# Reading a nanobody interface on guanylate kinase, mutant by mutant

The target is guanylate kinase from an Acidobacteriota bacterium, possibly one domain of the full protein: MEKANLFIVTAPSGAGKTTLLKRLLRDIDNLIFSVSYTTRPPRDGERHGRDYFFSTVKEFKELRDRGEFLEWAEVHGNYYATSRSFVMSHIKKGIDVVLDIDVAGAEQVRQKMKDALSIFIVPPSLEALRERLVNRNKDTTEVIERRLANASSELKMARDFNFILVNDDLDRCYANLKSVFLVSRLKKEQTVRKIQRMIENYS

The starting binder is a 116-residue nanobody: QVQLVESGGGLVQPRGSLRLSCAASGFGFVVPGVSWYRQAPGKEREMVSTIIFFGSPPNYSDSVKGRFTISRDNAKNTVYLHMNSLKPEDTAVYYCNALNRFDDPWGQGTQVTVSS

Structure prediction before any mutation:
Amino acid sequence: MEKANLFIVTAPSGAGKTTLLKRLLRDIDNLIFSVSYTTRPPRDGERHGRDYFFSTVKEFKELRDRGEFLEWAEVHGNYYATSRSFVMSHIKKGIDVVLDIDVAGAEQVRQKMKDALSIFIVPPSLEALRERLVNRNKDTTEVIERRLANASSELKMARDFNFILVNDDLDRCYANLKSVFLVSRLKKEQTVRKIQRMIENYS
Amino acid sequence: QVQLVESGGGLVQPRGSLRLSCAASGFGFVVPGVSWYRQAPGKEREMVSTIIFFGSPPNYSDSVKGRFTISRDNAKNTVYLHMNSLKPEDTAVYYCNALNRFDDPWGQGTQVTVSS
Repeated sequence: MEKANLFIVTAPSGAGKTTLLKRLLRDIDNLIFSVSYTTRPPRDGERHGRDYFFSTVKEFKELRDRGEFLEWAEVHGNYYATSRSFVMSHIKKGIDVVLDIDVAGAEQVRQKMKDALSIFIVPPSLEALRERLVNRNKDTTEVIERRLANASSELKMARDFNFILVNDDLDRCYANLKSVFLVSRLKKEQTVRKIQRMIENYS
Repeated sequence: QVQLVESGGGLVQPRGSLRLSCAASGFGFVVPGVSWYRQAPGKEREMVSTIIFFGSPPNYSDSVKGRFTISRDNAKNTVYLHMNSLKPEDTAVYYCNALNRFDDPWGQGTQVTVSS
């Protein structure tokens, strides 16, 4: 049975992850974005099944207790989780799956799925990240400093990831991100078996 | 990226039935699901039904619940909206839209007209 790849993409806030993922999902085929569960109420314009599977806390805990989640976390009073059955059903059908989760979620998934391919996207420096956060002009100095401290902590965890990509140039970072996904398809077990069968047929 | 094409609209009598099709081109449905929407003249576009290909029963707006059924053809890259007991107020342009994480444009839709 042929299995596709599970990819984990993690980045600190402001590192350009959303722009890169949007481009990737438009550009390569046979790749699906994993829709997370959340207990947070939907914001304006968010849709169930697209942005999140929105649930009540009661429904979330029932799913958790039944073993439905590959990873879950509480963030600022709301729960978030990755669906095991969503991921496994697509991978079994030969469809690559990408997760957009934090470092703690990535660790949970890596422990349960050794073959998951993890990618950490970093800004070129903490100074560059600070500039991007300040330029958004939506946060107080105190909030920005907290985000920078969080990003610094997350960067220490990046060494546990299979790939680290620096987003100093969007197009170059995207080319590297796309390469990780495409190369991983070339080394799949079914490709190796196909070549072996070809050799056997000519002997 | 999935591209969806609506078809199957037409003129139908009240209490009649019609089946709309939402066909995926390219590599088929590599999305979590599909929604049908409709827009009557002078009104905002509204959700009609959503099928999530995974783990959830289909969802329906109150105005169509019990009359419309959304389904997926396992062998084909097509989602259907089976419309029964049609009413004049169901007259609208019907659109299907993938549940992509990042924006999809709307197609041209398919016109359903239920005679008054």

The site on the target includes a helix bearing Leu21, Lys22, Leu25 and Arg26, the loop and strand from Asp27 to Phe33, and a charged loop from Arg47 to Asp51. The target's Phe53, Ser85, Phe86 and Ile95 add further surface. Residues are numbered sequentially along each chain, without an antibody numbering scheme.

All structures and binding effects here are computed, and none is measured. Each mutant is made from and compared with the template, meaning the best design so far. Substitutions are always in the binder.

## Mutant 1: V30S/L99M

Val30 in CDR1 rests against the target's Asn30, Leu31, Ile32 and Ile95, while Leu99 in CDR3 lies on its Gly49 and Arg50. The mutant ranks far lower, with no reliable binding pose. Serine offers less nonpolar surface and methionine is more flexible than leucine, so either could be responsible.

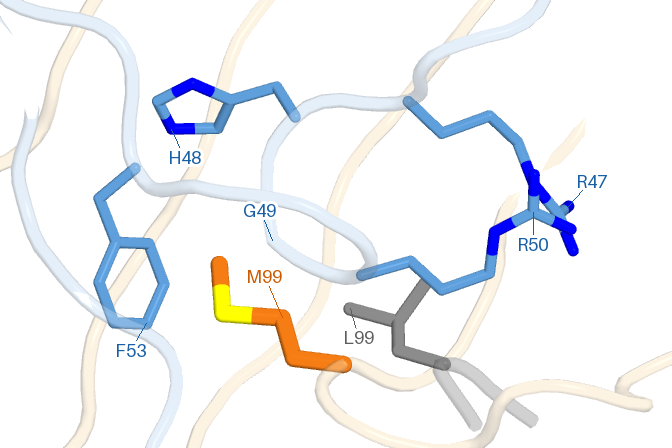
L99M beside target residues Arg47 to Arg50 and Phe53, with the old side chain gray, the new one orange and the target blue. Each close-up shows one of several predicted models, with close polar atoms joined by dashes; only those that persist from model to model count as bonds in the text.

## Mutant 2: L99V/R101T

Both positions are in CDR3. Leu99 contacts the target's Gly49 and Arg50, and Arg101 leans on its Phe33 while forming a salt bridge with its Asp51. Predicted affinity falls sharply, and the complex cannot be modelled with confidence. Valine has less reach and threonine cannot make the salt bridge, but their separate costs are unknown.

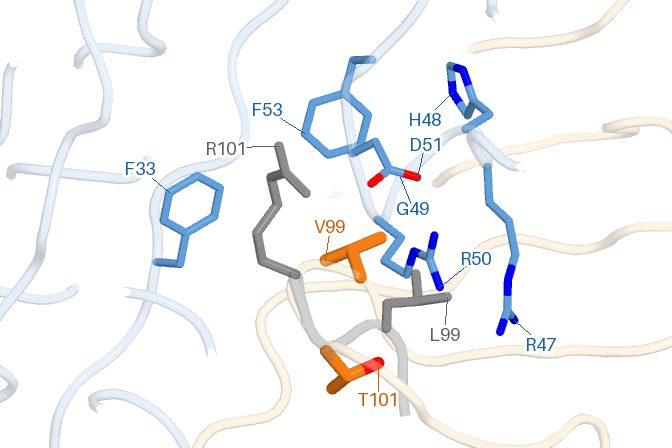
L99V/R101T with target Phe33, Arg47 to Asp51 and Phe53.

## Mutant 3: F102D

Phe102 in CDR3 sits against Leu21, Lys22 and Leu25 on the target's helix. With aspartate there, the design ranks much lower and has no dependable pose. A small charged group is probably a poor replacement for a ring that covers leucines, even with a lysine nearby.

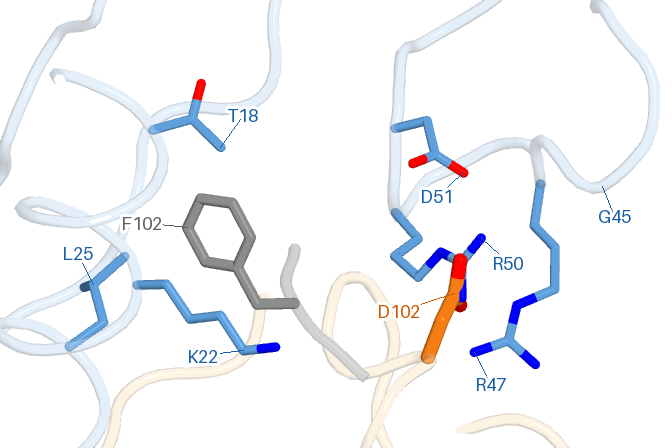
F102D, overlaid on the template's pose, with target Thr18, Lys22, Leu25, Arg47, Arg50 and Asp51.

## Mutant 4: V30F

This substitution enlarges the CDR1 valine that touches the target's Asn30, Leu31, Ile32 and Ile95. Predicted affinity rises, and V30F enters the template.

The ring keeps those neighbors except Ile32, and the new contacts appear elsewhere. The binder's Gln1 makes a backbone-to-backbone hydrogen bond with target Arg26, its Phe102 reaches target Phe33, and its Asp104 pairs with target Arg50. The gain may come from a small shift in how the whole nanobody sits.

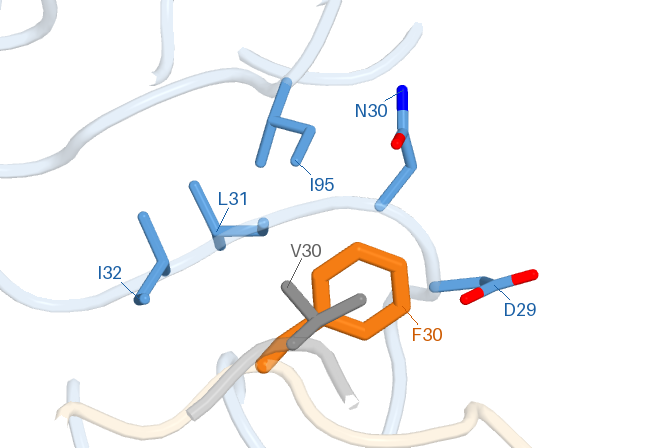
V30F among target residues Asp29 to Ile32 and Ile95.

## Mutant 5: F102S/D104E

In CDR3, Phe102 now contacts the target's Thr18, Leu21, Lys22, Leu25 and Phe33, and Asp104 forms salt bridges with its Arg47 and Arg50. The pair ranks far lower, and no convincing complex emerges. Losing the ring could be enough to explain this, so the effect of a longer acid at 104 remains open.

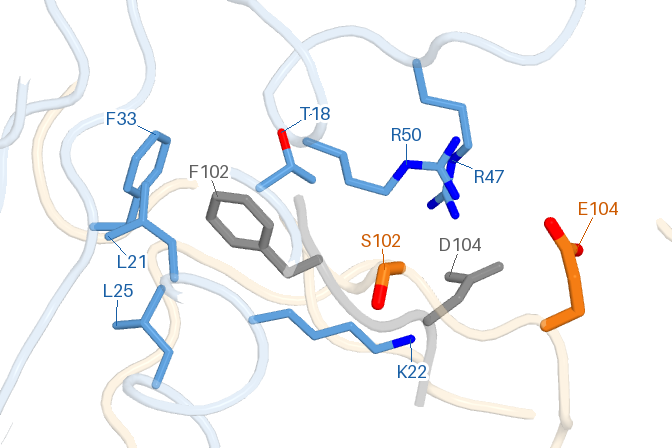
F102S/D104E, superimposed on the template's pose, with target Thr18, Leu21, Lys22, Leu25, Phe33, Arg47 and Arg50.

## Mutant 6: D104I

Here Asp104 alone changes, exchanging the partner of target Arg47 and Arg50 for a branched hydrocarbon. Predicted affinity is much lower.

Ile104 makes no lasting contact with the target. The binder's Asn97 also loses its hydrogen bond to target Arg47, and its Phe102 leaves target Phe33. New contacts from binder Thr50 to target Arg47 and from binder Ile52 to target Gly49 do not compensate. The acid seems to help hold CDR3 in position.

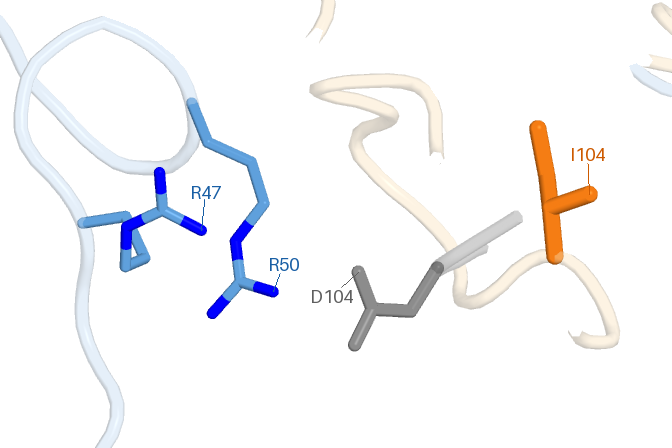
D104I next to the target's Arg47 and Arg50.

## Mutant 7: D104Q

Glutamine puts a neutral, polar group where Asp104 meets target Arg47 and Arg50. This mutant ranks far below the template, and its placement is uncertain. An amide can hydrogen-bond to arginine, so together with D104I the result suggests that the negative charge matters, perhaps along with aspartate's short length.

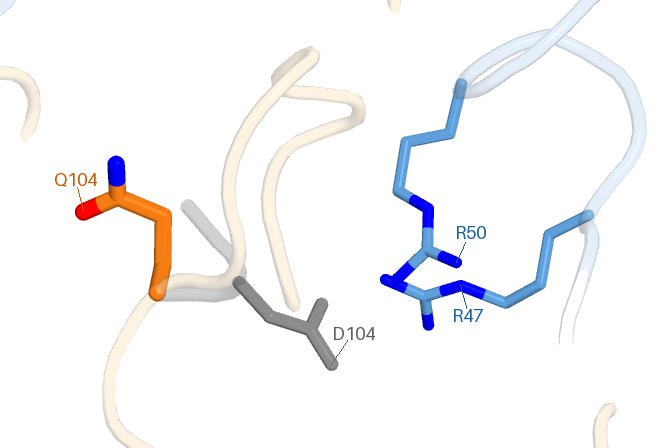
D104Q with target Arg47 and Arg50.

## Mutant 8: V31L/P58T

Val31 in CDR1 only grazes the target's Ile32, and Pro58 in CDR2 has no persistent contact. Predicted affinity drops steeply, with no trustworthy pose. The contacts do not explain this, though either residue might support the shape of its loop.

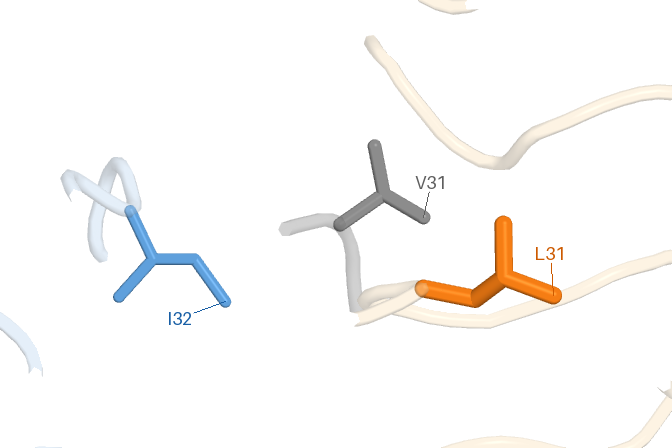
V31L, placed on the template's pose, near target Ile32.

## Mutant 9: F27Y/F54T

Phe27 in CDR1 lies along the target's Asp27, Ile28 and Asp29, and Phe54 in CDR2 meets its Phe86. The mutant ranks lower.

Tyr27 retains only target Asp29, Thr54 just brushes target Phe53, and the binder's Gln1 loses its backbone hydrogen bond to target Arg26. Both loops give up packing, so the decline cannot be assigned to one substitution.

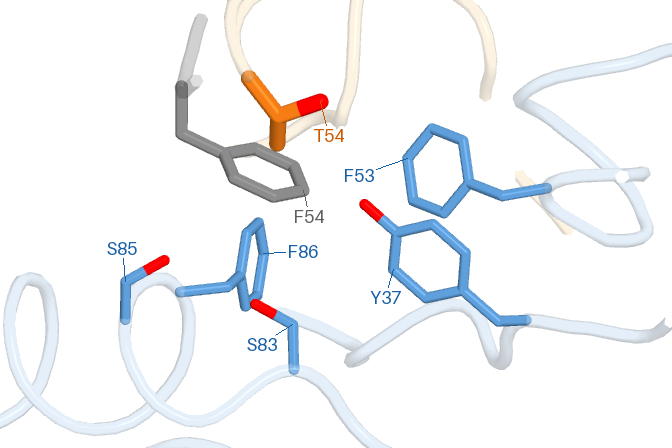
F54T with the target's Tyr37, Phe53, Ser83, Ser85 and Phe86.

## Mutant 10: F102G

Glycine removes the side chain that spans the target's Thr18, Leu21, Lys22, Leu25 and Phe33. Predicted affinity falls a long way, and the model finds no settled pose. Since glycine adds no charge, the feature shared with the aspartate and serine variants is the missing ring, which probably serves as an anchor.

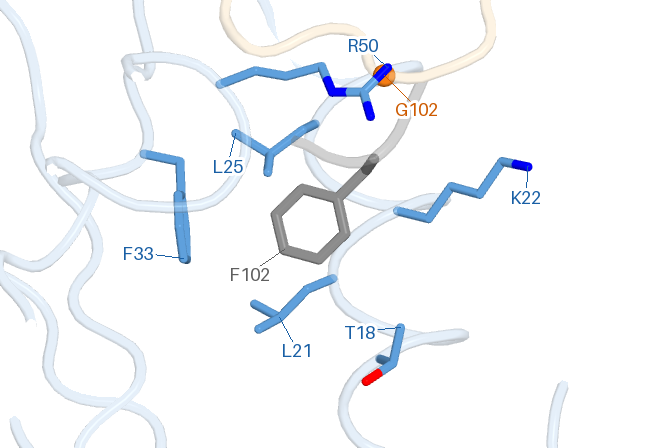
F102G, laid over the template's pose, with target Thr18, Leu21, Lys22, Leu25, Phe33 and Arg50.

## Mutant 11: D103F

Asp103 in CDR3 makes only glancing contact with the target's Arg26. Predicted affinity is about the same with phenylalanine, so the template keeps aspartate. The ring settles against target Leu25 and Arg26, and that packing may simply offset the loss of an acid near a basic patch.

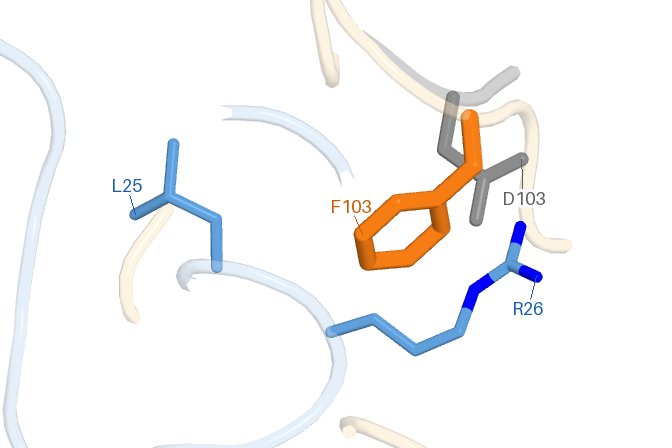
D103F beside target Leu25 and Arg26.

## Mutant 12: F27R/L99D

Charges replace Phe27, which covers target Asp27 to Asp29, and Leu99, which covers target Gly49 and Arg50. The design ranks much lower and cannot be placed reliably. Each new charge complements a nearby target residue on paper, but pairing on an exposed surface may not repay the lost packing. Either substitution could account for the drop.

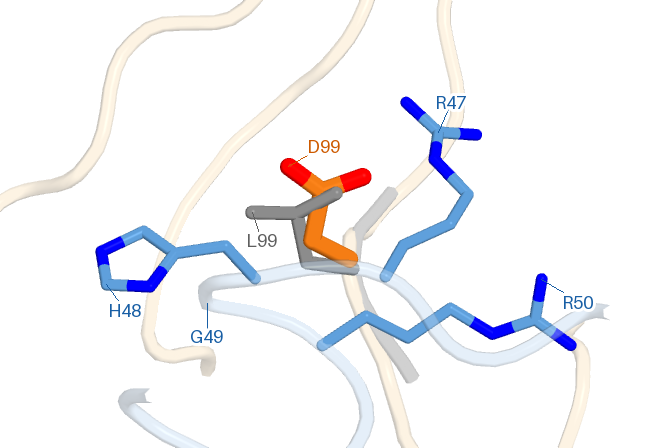
L99D with target residues Arg47 to Arg50.

## Mutant 13: P32N

Pro32 in CDR1 rests on the target's Val35. With asparagine, predicted affinity is higher, and P32N is carried forward alongside V30F.

Asn32 hydrogen-bonds to the backbone of target Gly49, which proline cannot do. That link from CDR1 to the target's charged loop is a likely source of the gain, although freeing the backbone from proline's ring may also contribute.

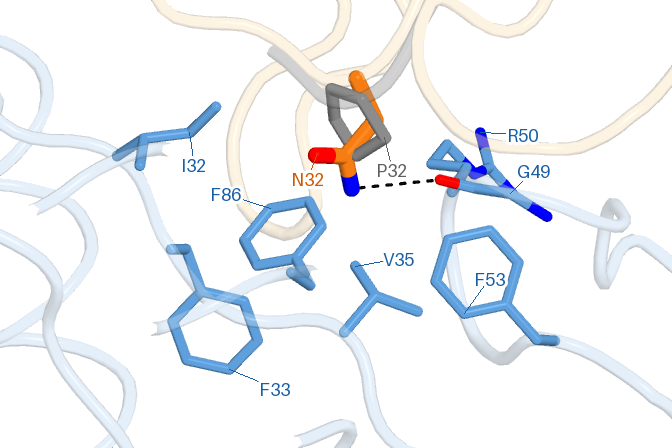
P32N with the target's Ile32, Phe33, Val35, Gly49, Arg50, Phe53 and Phe86.

## Mutant 14: I52Y/N100R

Ile52 in CDR2 contacts the target's His48, while Asn100 in CDR3 scarcely reaches its Arg50. This mutant ranks higher, and both substitutions join the template.

Tyr52 covers target His48 and Gly49. Nearby, the binder's Phe54 gains target Phe53 and Ser83, and its Ser56 hydrogen-bonds to target His48. Arg100 lands near target Arg26, a meeting of like charges that should be unfavorable. A better-seated CDR2 is a plausible explanation, but neither substitution is tested alone.

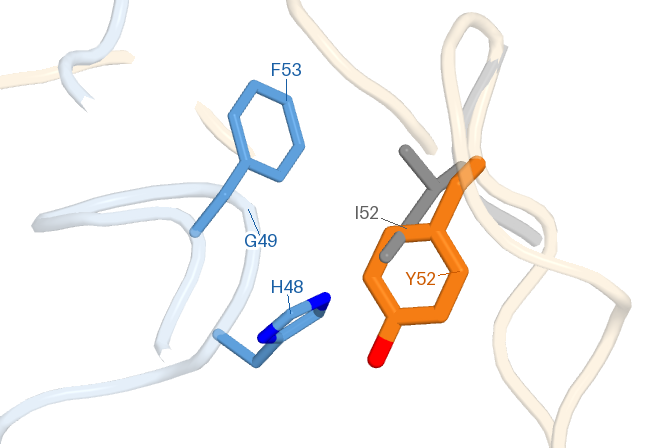
I52Y against target His48, Gly49 and Phe53.

## Mutant 15: F30T

A small, partly polar side chain replaces Phe30, which contacts the target's Asn30, Leu31, Ile32 and Ile95 in this template. The ranking is essentially unchanged, and phenylalanine stays.

Thr30 reaches only target Asn30 and Leu31. The binder's Gln1 loses its backbone hydrogen bond, and its Asp103 leaves target Lys22. Meanwhile, binder Arg100 moves away from target Arg26 and hydrogen-bonds to the backbone of target Leu25. These changes may cancel, and the ring at 30 appears dispensable in this setting.

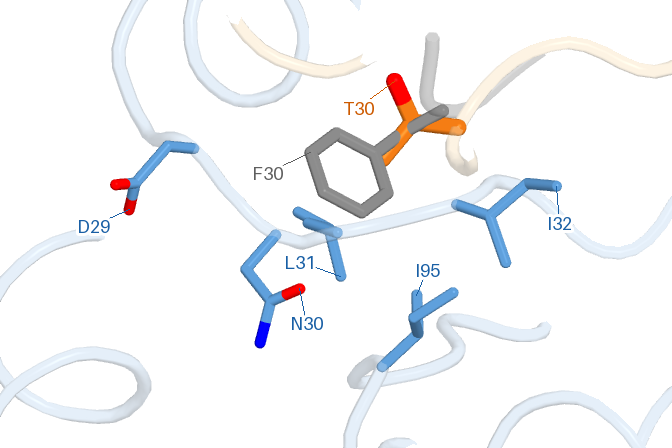
F30T with target Asp29 to Ile32 and Ile95.

## Mutant 16: F30L/F54W

Phe30 lies on target Asn30 to Ile32 and Ile95, and Phe54 fits among target Phe53, Ser83, Ser85 and Phe86. Predicted affinity holds roughly steady, leaving the template as it is.

Leu30 keeps target Asn30 and Ile95, Trp54 keeps its position's contacts except target Ser83, and binder Tyr52 slips off target Gly49. Both replacements are hydrophobic and seem to preserve enough packing, at least in combination.

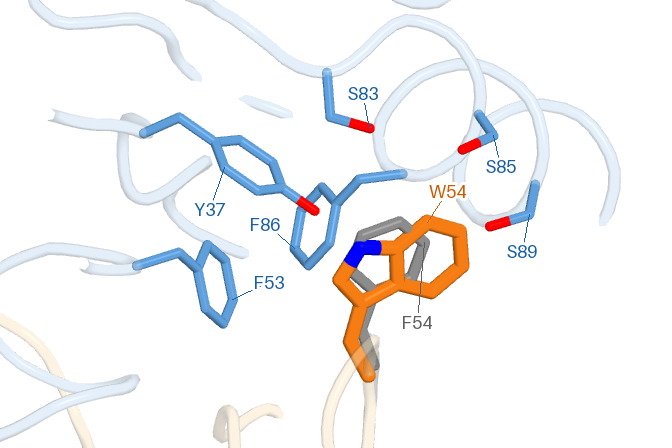
F54W among the target's Tyr37, Phe53, Ser83, Ser85, Phe86 and Ser89.

## Mutant 17: Y52N

Asparagine replaces the CDR2 ring that covers target His48 and Gly49. The mutant ranks far lower.

Asn52 only skims target His48, Gly49 and Phe53. Farther away, binder Phe27 loses target Asp27 and Ile28, and binder Gln1 loses its backbone hydrogen bond, although binder Arg100 gains one to the backbone of target Leu25. Both isoleucine and tyrosine pack at 52, suggesting that nonpolar bulk here steadies the wider interface.

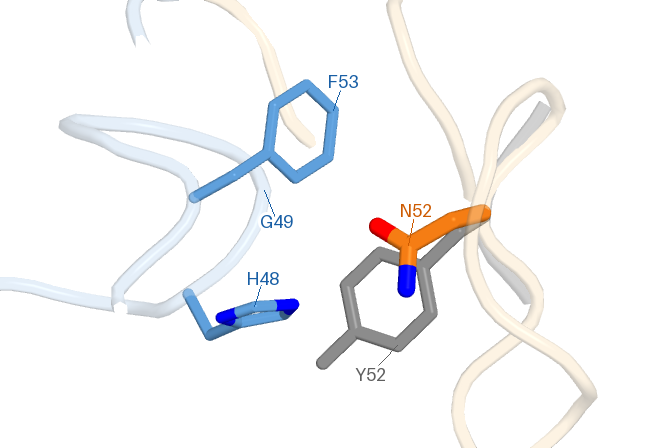
Y52N near target His48, Gly49 and Phe53.

## Mutant 18: S56N

Ser56 in CDR2 hydrogen-bonds to the target's His48. Predicted affinity is about level after the substitution, and serine is retained. Asn56 makes a hydrogen bond to the same histidine, so either small polar group seems able to fill the role.

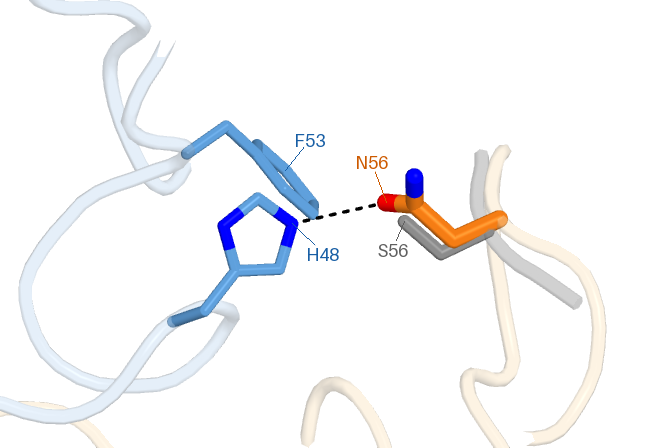
S56N with target His48 and Phe53.

## The best design and what the target wants

The best design is mutant 14, which carries V30F/P32N/I52Y/N100R: QVQLVESGGGLVQPRGSLRLSCAASGFGFFVNGVSWYRQAPGKEREMVSTIYFFGSPPNYSDSVKGRFTISRDNAKNTVYLHMNSLKPEDTAVYYCNALRRFDDPWGQGTQVTVSS

It ranks far higher than the starting nanobody, and its interface is predicted with confidence.

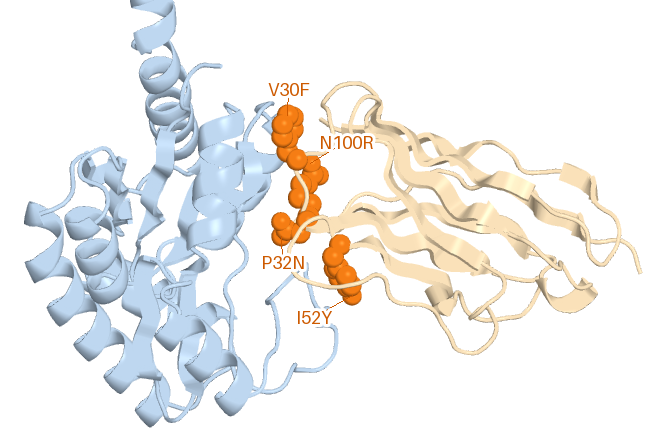
The whole final complex, with the target pale blue, the binder pale orange and the side chains that differ from the start shown as orange spheres.

In CDR3, the predictions favor a large hydrophobic ring at 102, facing the target's Leu21, Leu25 and Phe33, and aspartate at 104, facing its Arg47 and Arg50. These positions have the clearest support from single substitutions. Leu99 on target Gly49 and Arg50, and Arg101 paired with target Asp51, also look worth keeping, though they change only in double mutants.

The target's charged loop draws on the other CDRs too. The models favor asparagine at binder position 32 to reach the backbone of target Gly49, a bulky residue such as tyrosine at 52 over target His48, and a small hydrogen-bonding residue at 56. The binder's Ser35 and Asn97 add hydrogen bonds to target Arg47.

Phenylalanine at binder position 27 and an aromatic at 54 also appear preferred, again on evidence from double mutants. Position 30 benefits from phenylalanine early on but later tolerates smaller residues, and 103 accepts an acid or a ring. Arg100 has no demonstrated benefit of its own.

The predictions argue most strongly against small or polar replacements at 102, asparagine in place of the ring at 52, and removal of the charge at 104. They also counsel care in trading packing for apparent charge complementarity, and in assuming that residues with little target contact, such as the binder's Val31 and Pro58, are free to change.